User: The target is the putative septation protein SpoVG.

Target sequence: MKITSVSIRKVNNENRMRGIASVTLDDCFAVHGIRIIEGDRGLFTAMPSRKTNDGEYHDVAHPITQECRKMFEDAIIDAYNKEEEDK

Starting minibinder: SNYSDPEKMFMLFIALVVKLDKAKTVREVYAVIREIEEFGKKGPASRRETLMNEAQRVIDSLRAAAQ

Backbone model:
Amino acid sequence: MKITSVSIRKVNNENRMRGIASVTLDDCFAVHGIRIIEGDRGLFTAMPSRKTNDGEYHDVAHPITQECRKMFEDAIIDAYNKEEEDK
Amino acid sequence: SNYSDPEKMFMLFIALVVKLDKAKTVREVYAVIREIEEFGKKGPASRRETLMNEAQRVIDSLRAAAQ
């Protein structure tokens, strides 16, 4: 499974959010709503979630291995750092 | 109301990120880890995992600075 594209929308708010990413997998599946967060030790990502009827929040889509997590995070942060800010 | 602000869970997540950034000792990080575990009872599993990874990065950084 490969990340075949990354799309970044840069934001900058008081809650450390620096962007929203979408990725495609194998040119055939898209994951939207990935948040890019700034910590003191660097950028990292938060996967999309939704609230269910029981009041709990569940992942919509997320990596389930550390290798996959690193692959997503590296690709998104690399794309973020290469993205020139647009109006 | 039985509905909270859609961003409330994200704000709780960010508050924990801030607490990890402010931790000055490994003992303080473990205190934040206990809060991360409570967050994980109602928050998304991937966000708990992210916070635990960041907690470990903070511990590693604090141990390196102590040498």

Model: All structures and binding outcomes here are computed predictions, not measurements.

User: I'm thinking about I14E/E49H for the binder. Worth it?

Model: Probably not; binding is predicted to fall sharply. In the starting design, I14 on the binder's first helix rests against target R16 and I37, while E49 on its third helix only grazes target P63 and R69. The edited binder has no reliable predicted placement. A charge beside the target's nonpolar I37 may be costly, but the edits aren't separated. The start remains our reference.

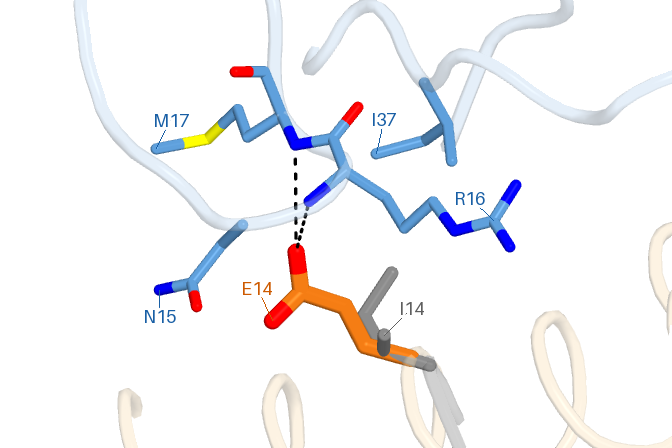
Binder edit I14E beside target N15, R16, M17 and I37, with the old side chain gray, the new one orange and target residues blue. Only one of the repeated predictions is pictured each time, with dashes for its possible hydrogen bonds; some don't hold up in repeat predictions, and the text doesn't count them.

User: Should I prioritize P44V when choosing which binders to make?

Model: No particular reason; predicted binding is about the same. The binder's loop residue P44 lies against target S49, Y57 and D59. Valine keeps only Y57, and the backbone hydrogen bond between binder K42 and target Y57 disappears. The contacts don't explain why these losses are tolerated. The reference stays.

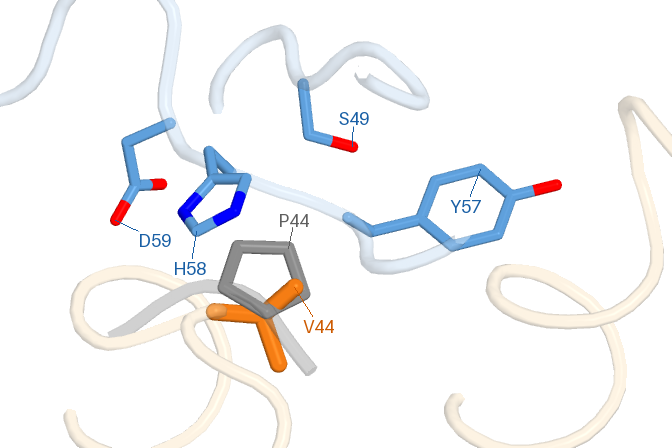
Binder edit P44V with target S49, Y57, H58 and D59.

User: Tag the F10Q/E49W design as better, worse or tie.

Model: A predicted tie. Binder F10, on the first helix, touches target M17, R35 and I37; glutamine keeps only R35, adding a hydrogen bond to it. Binder W49 spreads across target P63 through Q66 and R69, where glutamate had little contact. A gain at one site may offset a loss at the other. Neither edit is kept.

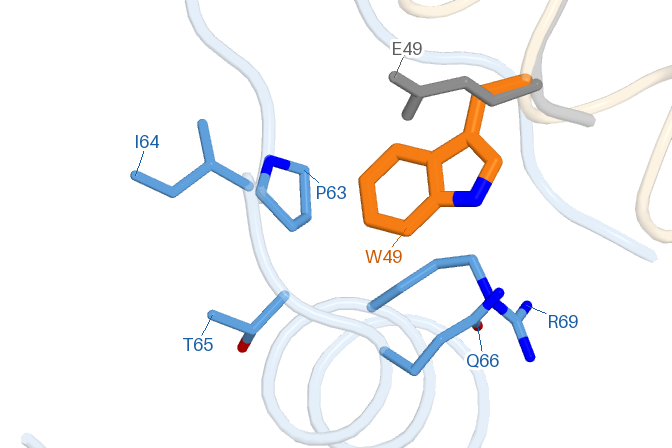
Binder edit E49W with target P63, I64, T65, Q66 and R69.

User: Is S4M/V18Y worth trying?

Model: Probably not; weaker binding is expected. Both positions are on the binder's first helix. Position 4 has no steady target contact as serine or methionine. Binder V18 sits against target R16, which tyrosine only brushes. The larger ring may fit poorly, though this pair doesn't isolate it. The reference is unchanged.

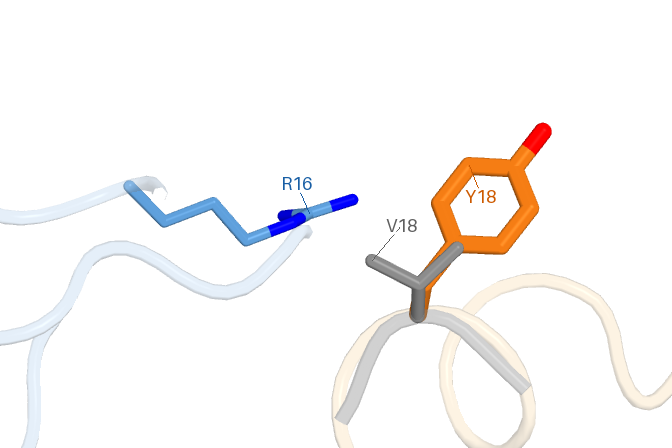
Binder edit V18Y with target R16.

User: Should P6V/D21Y be a priority?

Model: Yes; predicted binding rises. On the first helix, binder D21 forms salt bridges with target R16 and R41 but sits near the like-charged D40. Tyrosine gives up those bridges, lies against target R16, G39 and D40, and keeps a hydrogen bond to the D40 backbone. Binder P6 skims target Y57, while valine also lightly touches R35, S49 and K51. Broader packing may help, but neither edit can take the credit alone. This becomes the reference.

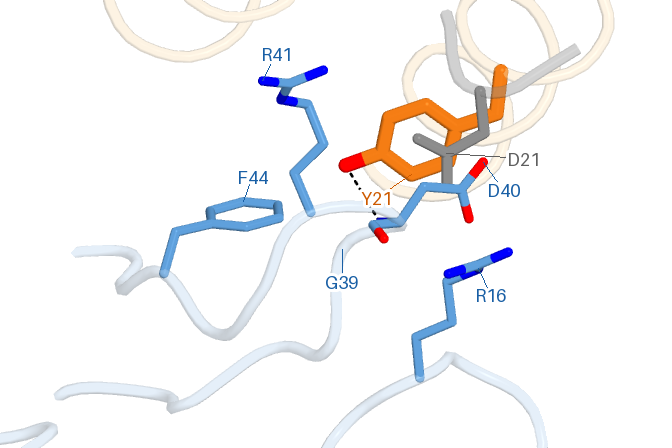
Binder edit D21Y with target R16, G39, D40, R41 and F44.

User: Better, worse or tie for T50A?

Model: Worse, by prediction. Binder T50, on the third helix, rests on target F44 and hydrogen-bonds to R69. Alanine loses both interactions and only grazes target T45 and R69. That plausibly costs binding in this design, despite some new packing elsewhere. The reference keeps T50.

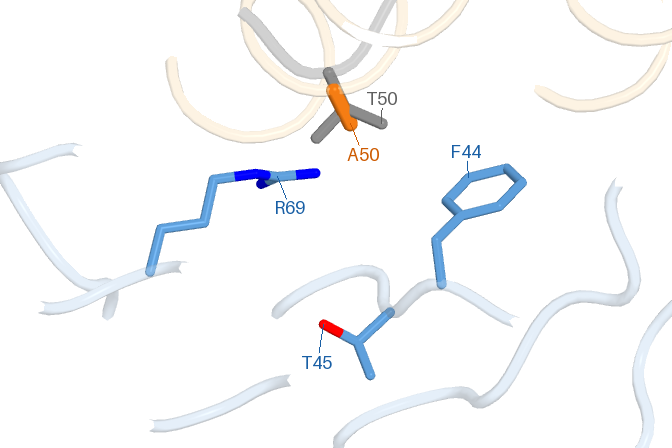
Binder edit T50A with target F44, T45 and R69.

User: I'm considering R47W. Worth it?

Model: Probably, yes; a gain in binding is predicted. Binder R47, on the third helix, puts a positive charge near target R35. Tryptophan removes that charge, keeps the hydrogen bond to the target's M47 backbone and settles against A46 and S49. Binder V6 also gains packing with target R50 and Y57. A neutral ring that can donate a hydrogen bond seems to suit this site. The reference is now P6V/D21Y/R47W.

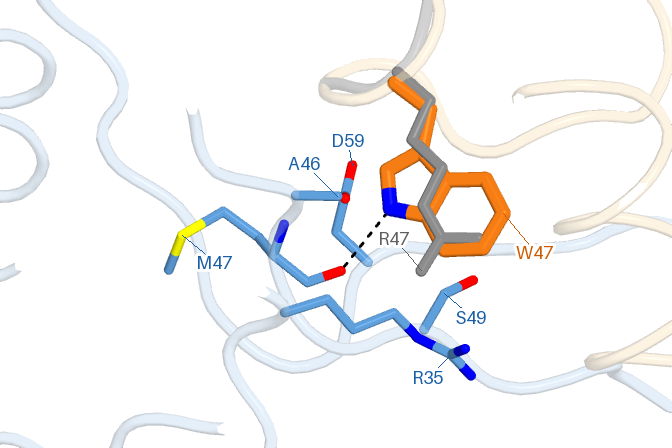
Binder edit R47W with target R35, A46, M47, S49 and D59.

User: Should I move M9L up my list?

Model: No particular reason; binding is expected to stay level. Methionine and leucine at this first-helix position both lean on target Y57, so either nonpolar side chain appears adequate. The reference keeps M9.

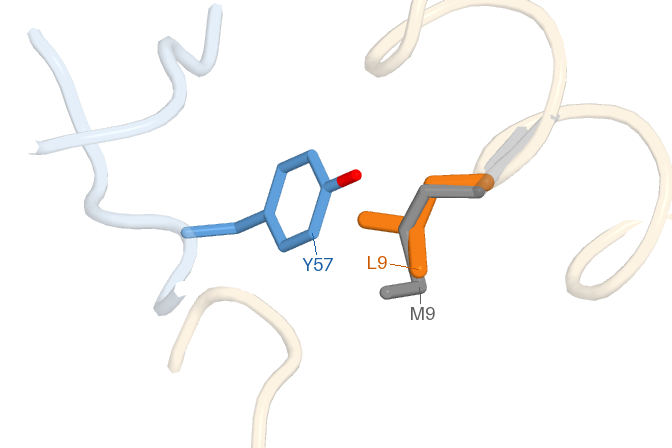
Binder edit M9L with target Y57.

User: How would you tag E54Y: better, worse or tie?

Model: Worse, with a large predicted drop. Binder E54, on the third helix, makes only glancing contact with target F44 in the reference. With tyrosine, the complex can't be modelled confidently, so there are no new contacts to explain the drop. The edit is left out.

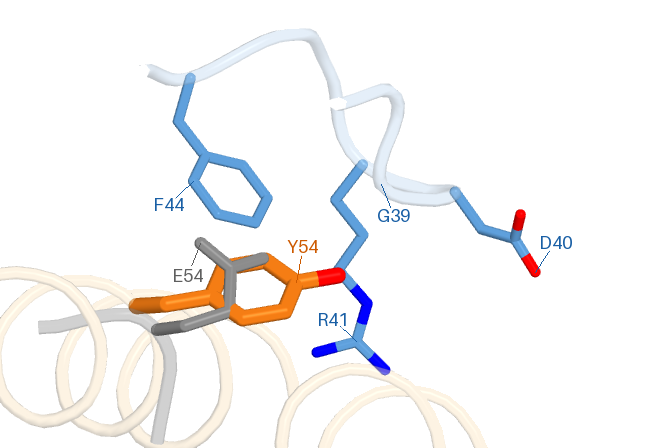
Binder edit E54Y with target G39, D40, R41 and F44.

User: What about T50A/E54Y together? Worth making?

Model: Probably not; binding is predicted to fall steeply. Binder A50 keeps threonine's contact with target F44 but loses its hydrogen bond to R69. Binder Y54 reaches much further than glutamate, covering target G39, R41 and F44 and hydrogen-bonding to the D40 and R41 backbones. That looks favorable, but binder Y21 already occupies target G39 and D40, so the two rings may compete. The reference stands.

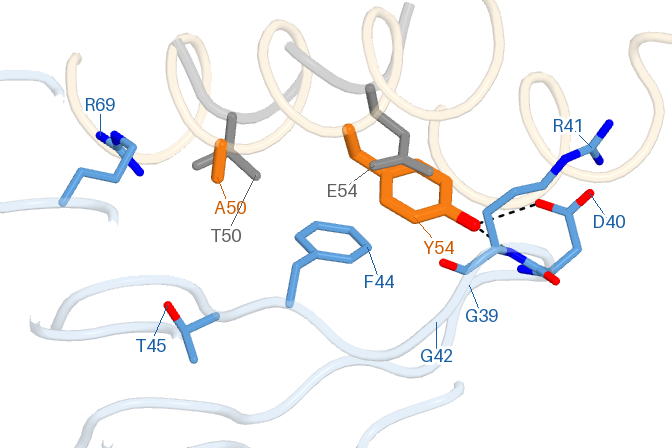
Binder edits T50A/E54Y with target G39, D40, R41, G42, F44, T45 and R69.

User: Should I prioritize D5I/I14F?

Model: No, deprioritize it; predicted binding is far weaker. In the reference, D5 on the binder's first helix forms a salt bridge with target K51 and contacts Y57, while binder I14 nestles against target N15 and I37. The edited design has no dependable bound arrangement. Losing the salt bridge or crowding position 14 could each be responsible. Neither edit carries forward.

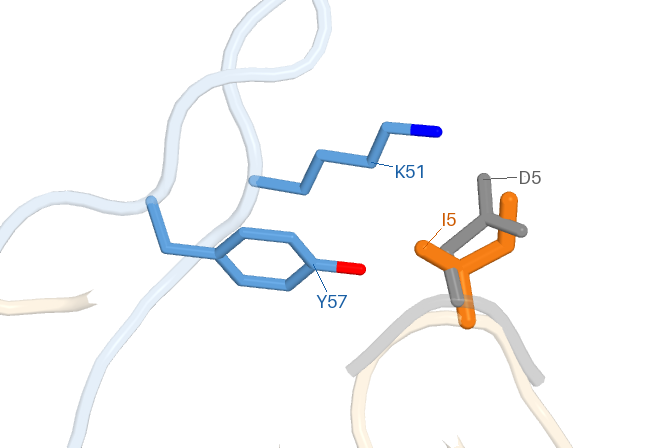
Binder edit D5I with target K51 and Y57.

User: Tag T50A on the present reference: better, worse or tie?

Model: A tie is predicted. Alanine again loses the hydrogen bond to target R69, but now stays against F44. This reference differs from the earlier one only by R47W, so binder W47 may steady the interface enough to tolerate the smaller side chain. The reference retains T50.

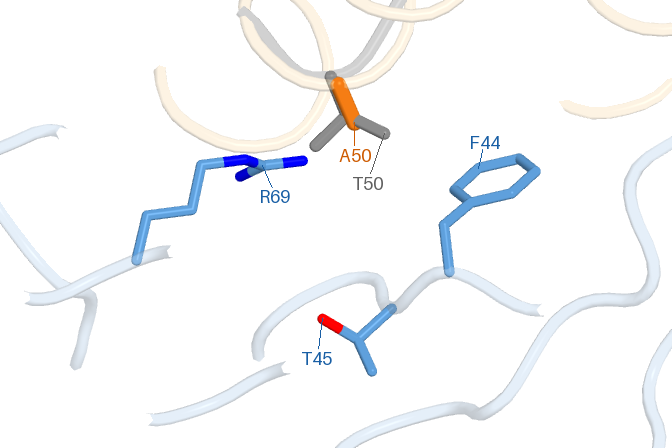
Binder edit T50A with target F44, T45 and R69.

User: I'm thinking about M9I/T50S. Worth it?

Model: Probably not; binding is predicted to fall. Binder I9 leans on target Y57 just as methionine does. Binder S50 keeps threonine's contacts with target F44 and R69 and adds a hydrogen bond to the T45 backbone. Elsewhere, binder Y21 loses its hydrogen bond to the target's D40 backbone, but other contacts appear, so the cause of the decline is unclear. Neither edit is adopted.

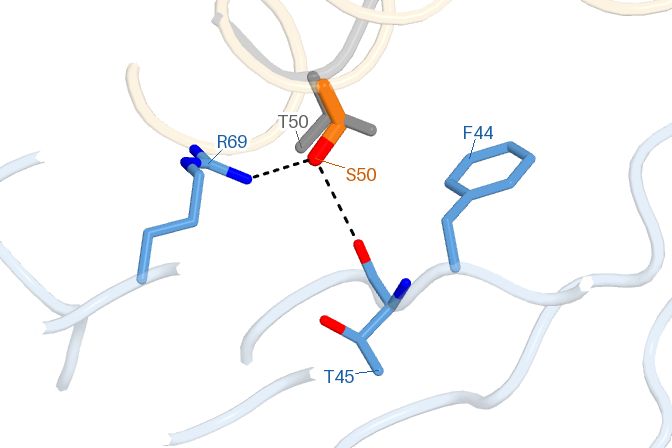
Binder edit T50S with target F44, T45 and R69.

User: Does Y21D/E54Y deserve priority?

Model: Yes; binding is predicted to improve. Restoring binder D21 gives up tyrosine's contact with target G39 and recovers the salt bridges to R16 and R41. Binder Y54, replacing a glutamate with little contact, covers target G39, R41 and F44 and hydrogen-bonds to the D40 and R41 backbones. Binder R57 also gains hydrogen bonds to the target backbone at R41 and L43.

E54Y alone is predicted to be far worse on the same reference, so its effect depends on position 21. A reasonable inference is that this target loop accommodates one tyrosine well, but not two. Both edits enter the reference.

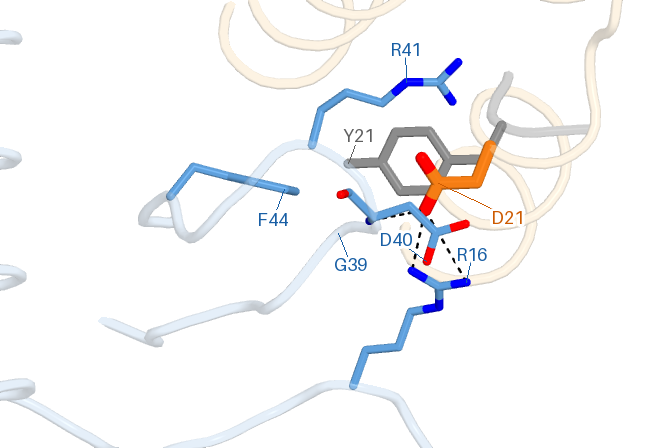
Binder edit Y21D with target R16, G39, D40, R41 and F44.

User: Is T50A/S61D better, worse or a tie?

Model: The prediction is a tie. Binder position 50 rests on target F44 as either threonine or alanine. Further along the third helix, binder S61 touches and hydrogen-bonds to target R41; aspartate keeps the packing and forms a salt bridge instead. One polar interaction may simply stand in for another. The reference doesn't change.

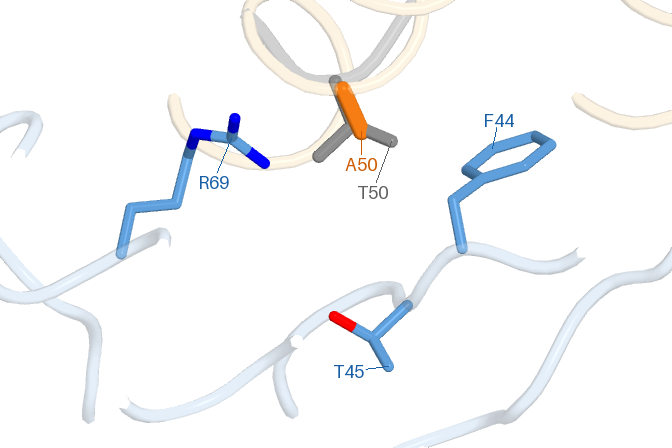
Binder edit T50A with target F44, T45 and R69.

User: Would M9L/S61D be worth it?

Model: Not for binding; little change is expected. Binder L9 preserves methionine's contact with target Y57, and binder D61 again trades a hydrogen bond to target R41 for a salt bridge. Binder P44 picks up contacts with target H58 and D59 without an evident benefit. Neither edit is kept.

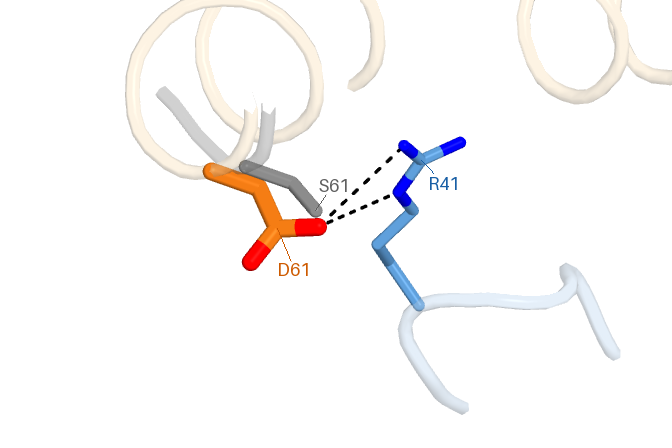
Binder edit S61D with target R41.

User: Which design comes out best overall?

Model: P6V/R47W/E54Y, with position 21 back at its original aspartate. It is predicted to bind far better than the start, and its interface is modelled with confidence.

Final sequence: SNYSDVEKMFMLFIALVVKLDKAKTVREVYAVIREIEEFGKKGPASWRETLMNYAQRVIDSLRAAAQ

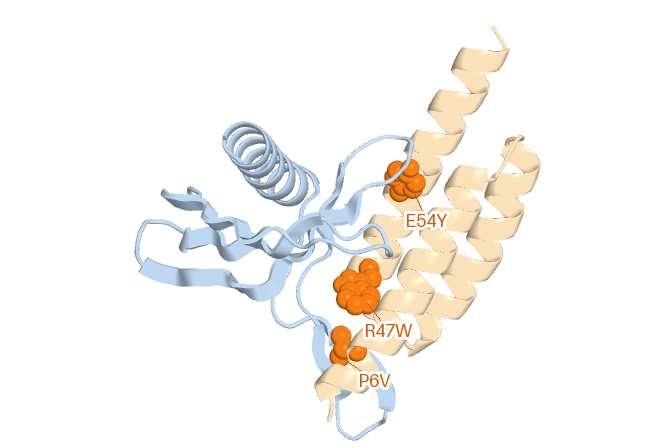
The whole final complex, with the target pale blue, the binder pale orange and the side chains that differ from the start as orange spheres.

User: What does this target want from a binder?

Model: The predictions favor a nonpolar face on the first helix, with binder F10, F13, I14 and V17 covering target M17, I37 and F44, and methionine or leucine at position 9 against target Y57. Acidic side chains flank that face: binder D5 pairs with target K51, binder E7 with target R35, and binder D21 with target R16 and R41. Binder K42 through S46 add packing and hydrogen bonds around target Y57 and D59.

On the third helix, they favor tryptophan over arginine at position 47, and tyrosine at 54 against the target's G39 to R41 loop, provided binder position 21 is aspartate. Threonine is a safe choice at 50, although alanine is tolerated alongside W47, and 61 accepts serine or aspartate.

The predictions argue against tyrosines at both 21 and 54. They also suggest avoiding a charge or a large ring at 14, tyrosine at 18 and loss of the acid at 5, though each of those warnings rests on paired edits.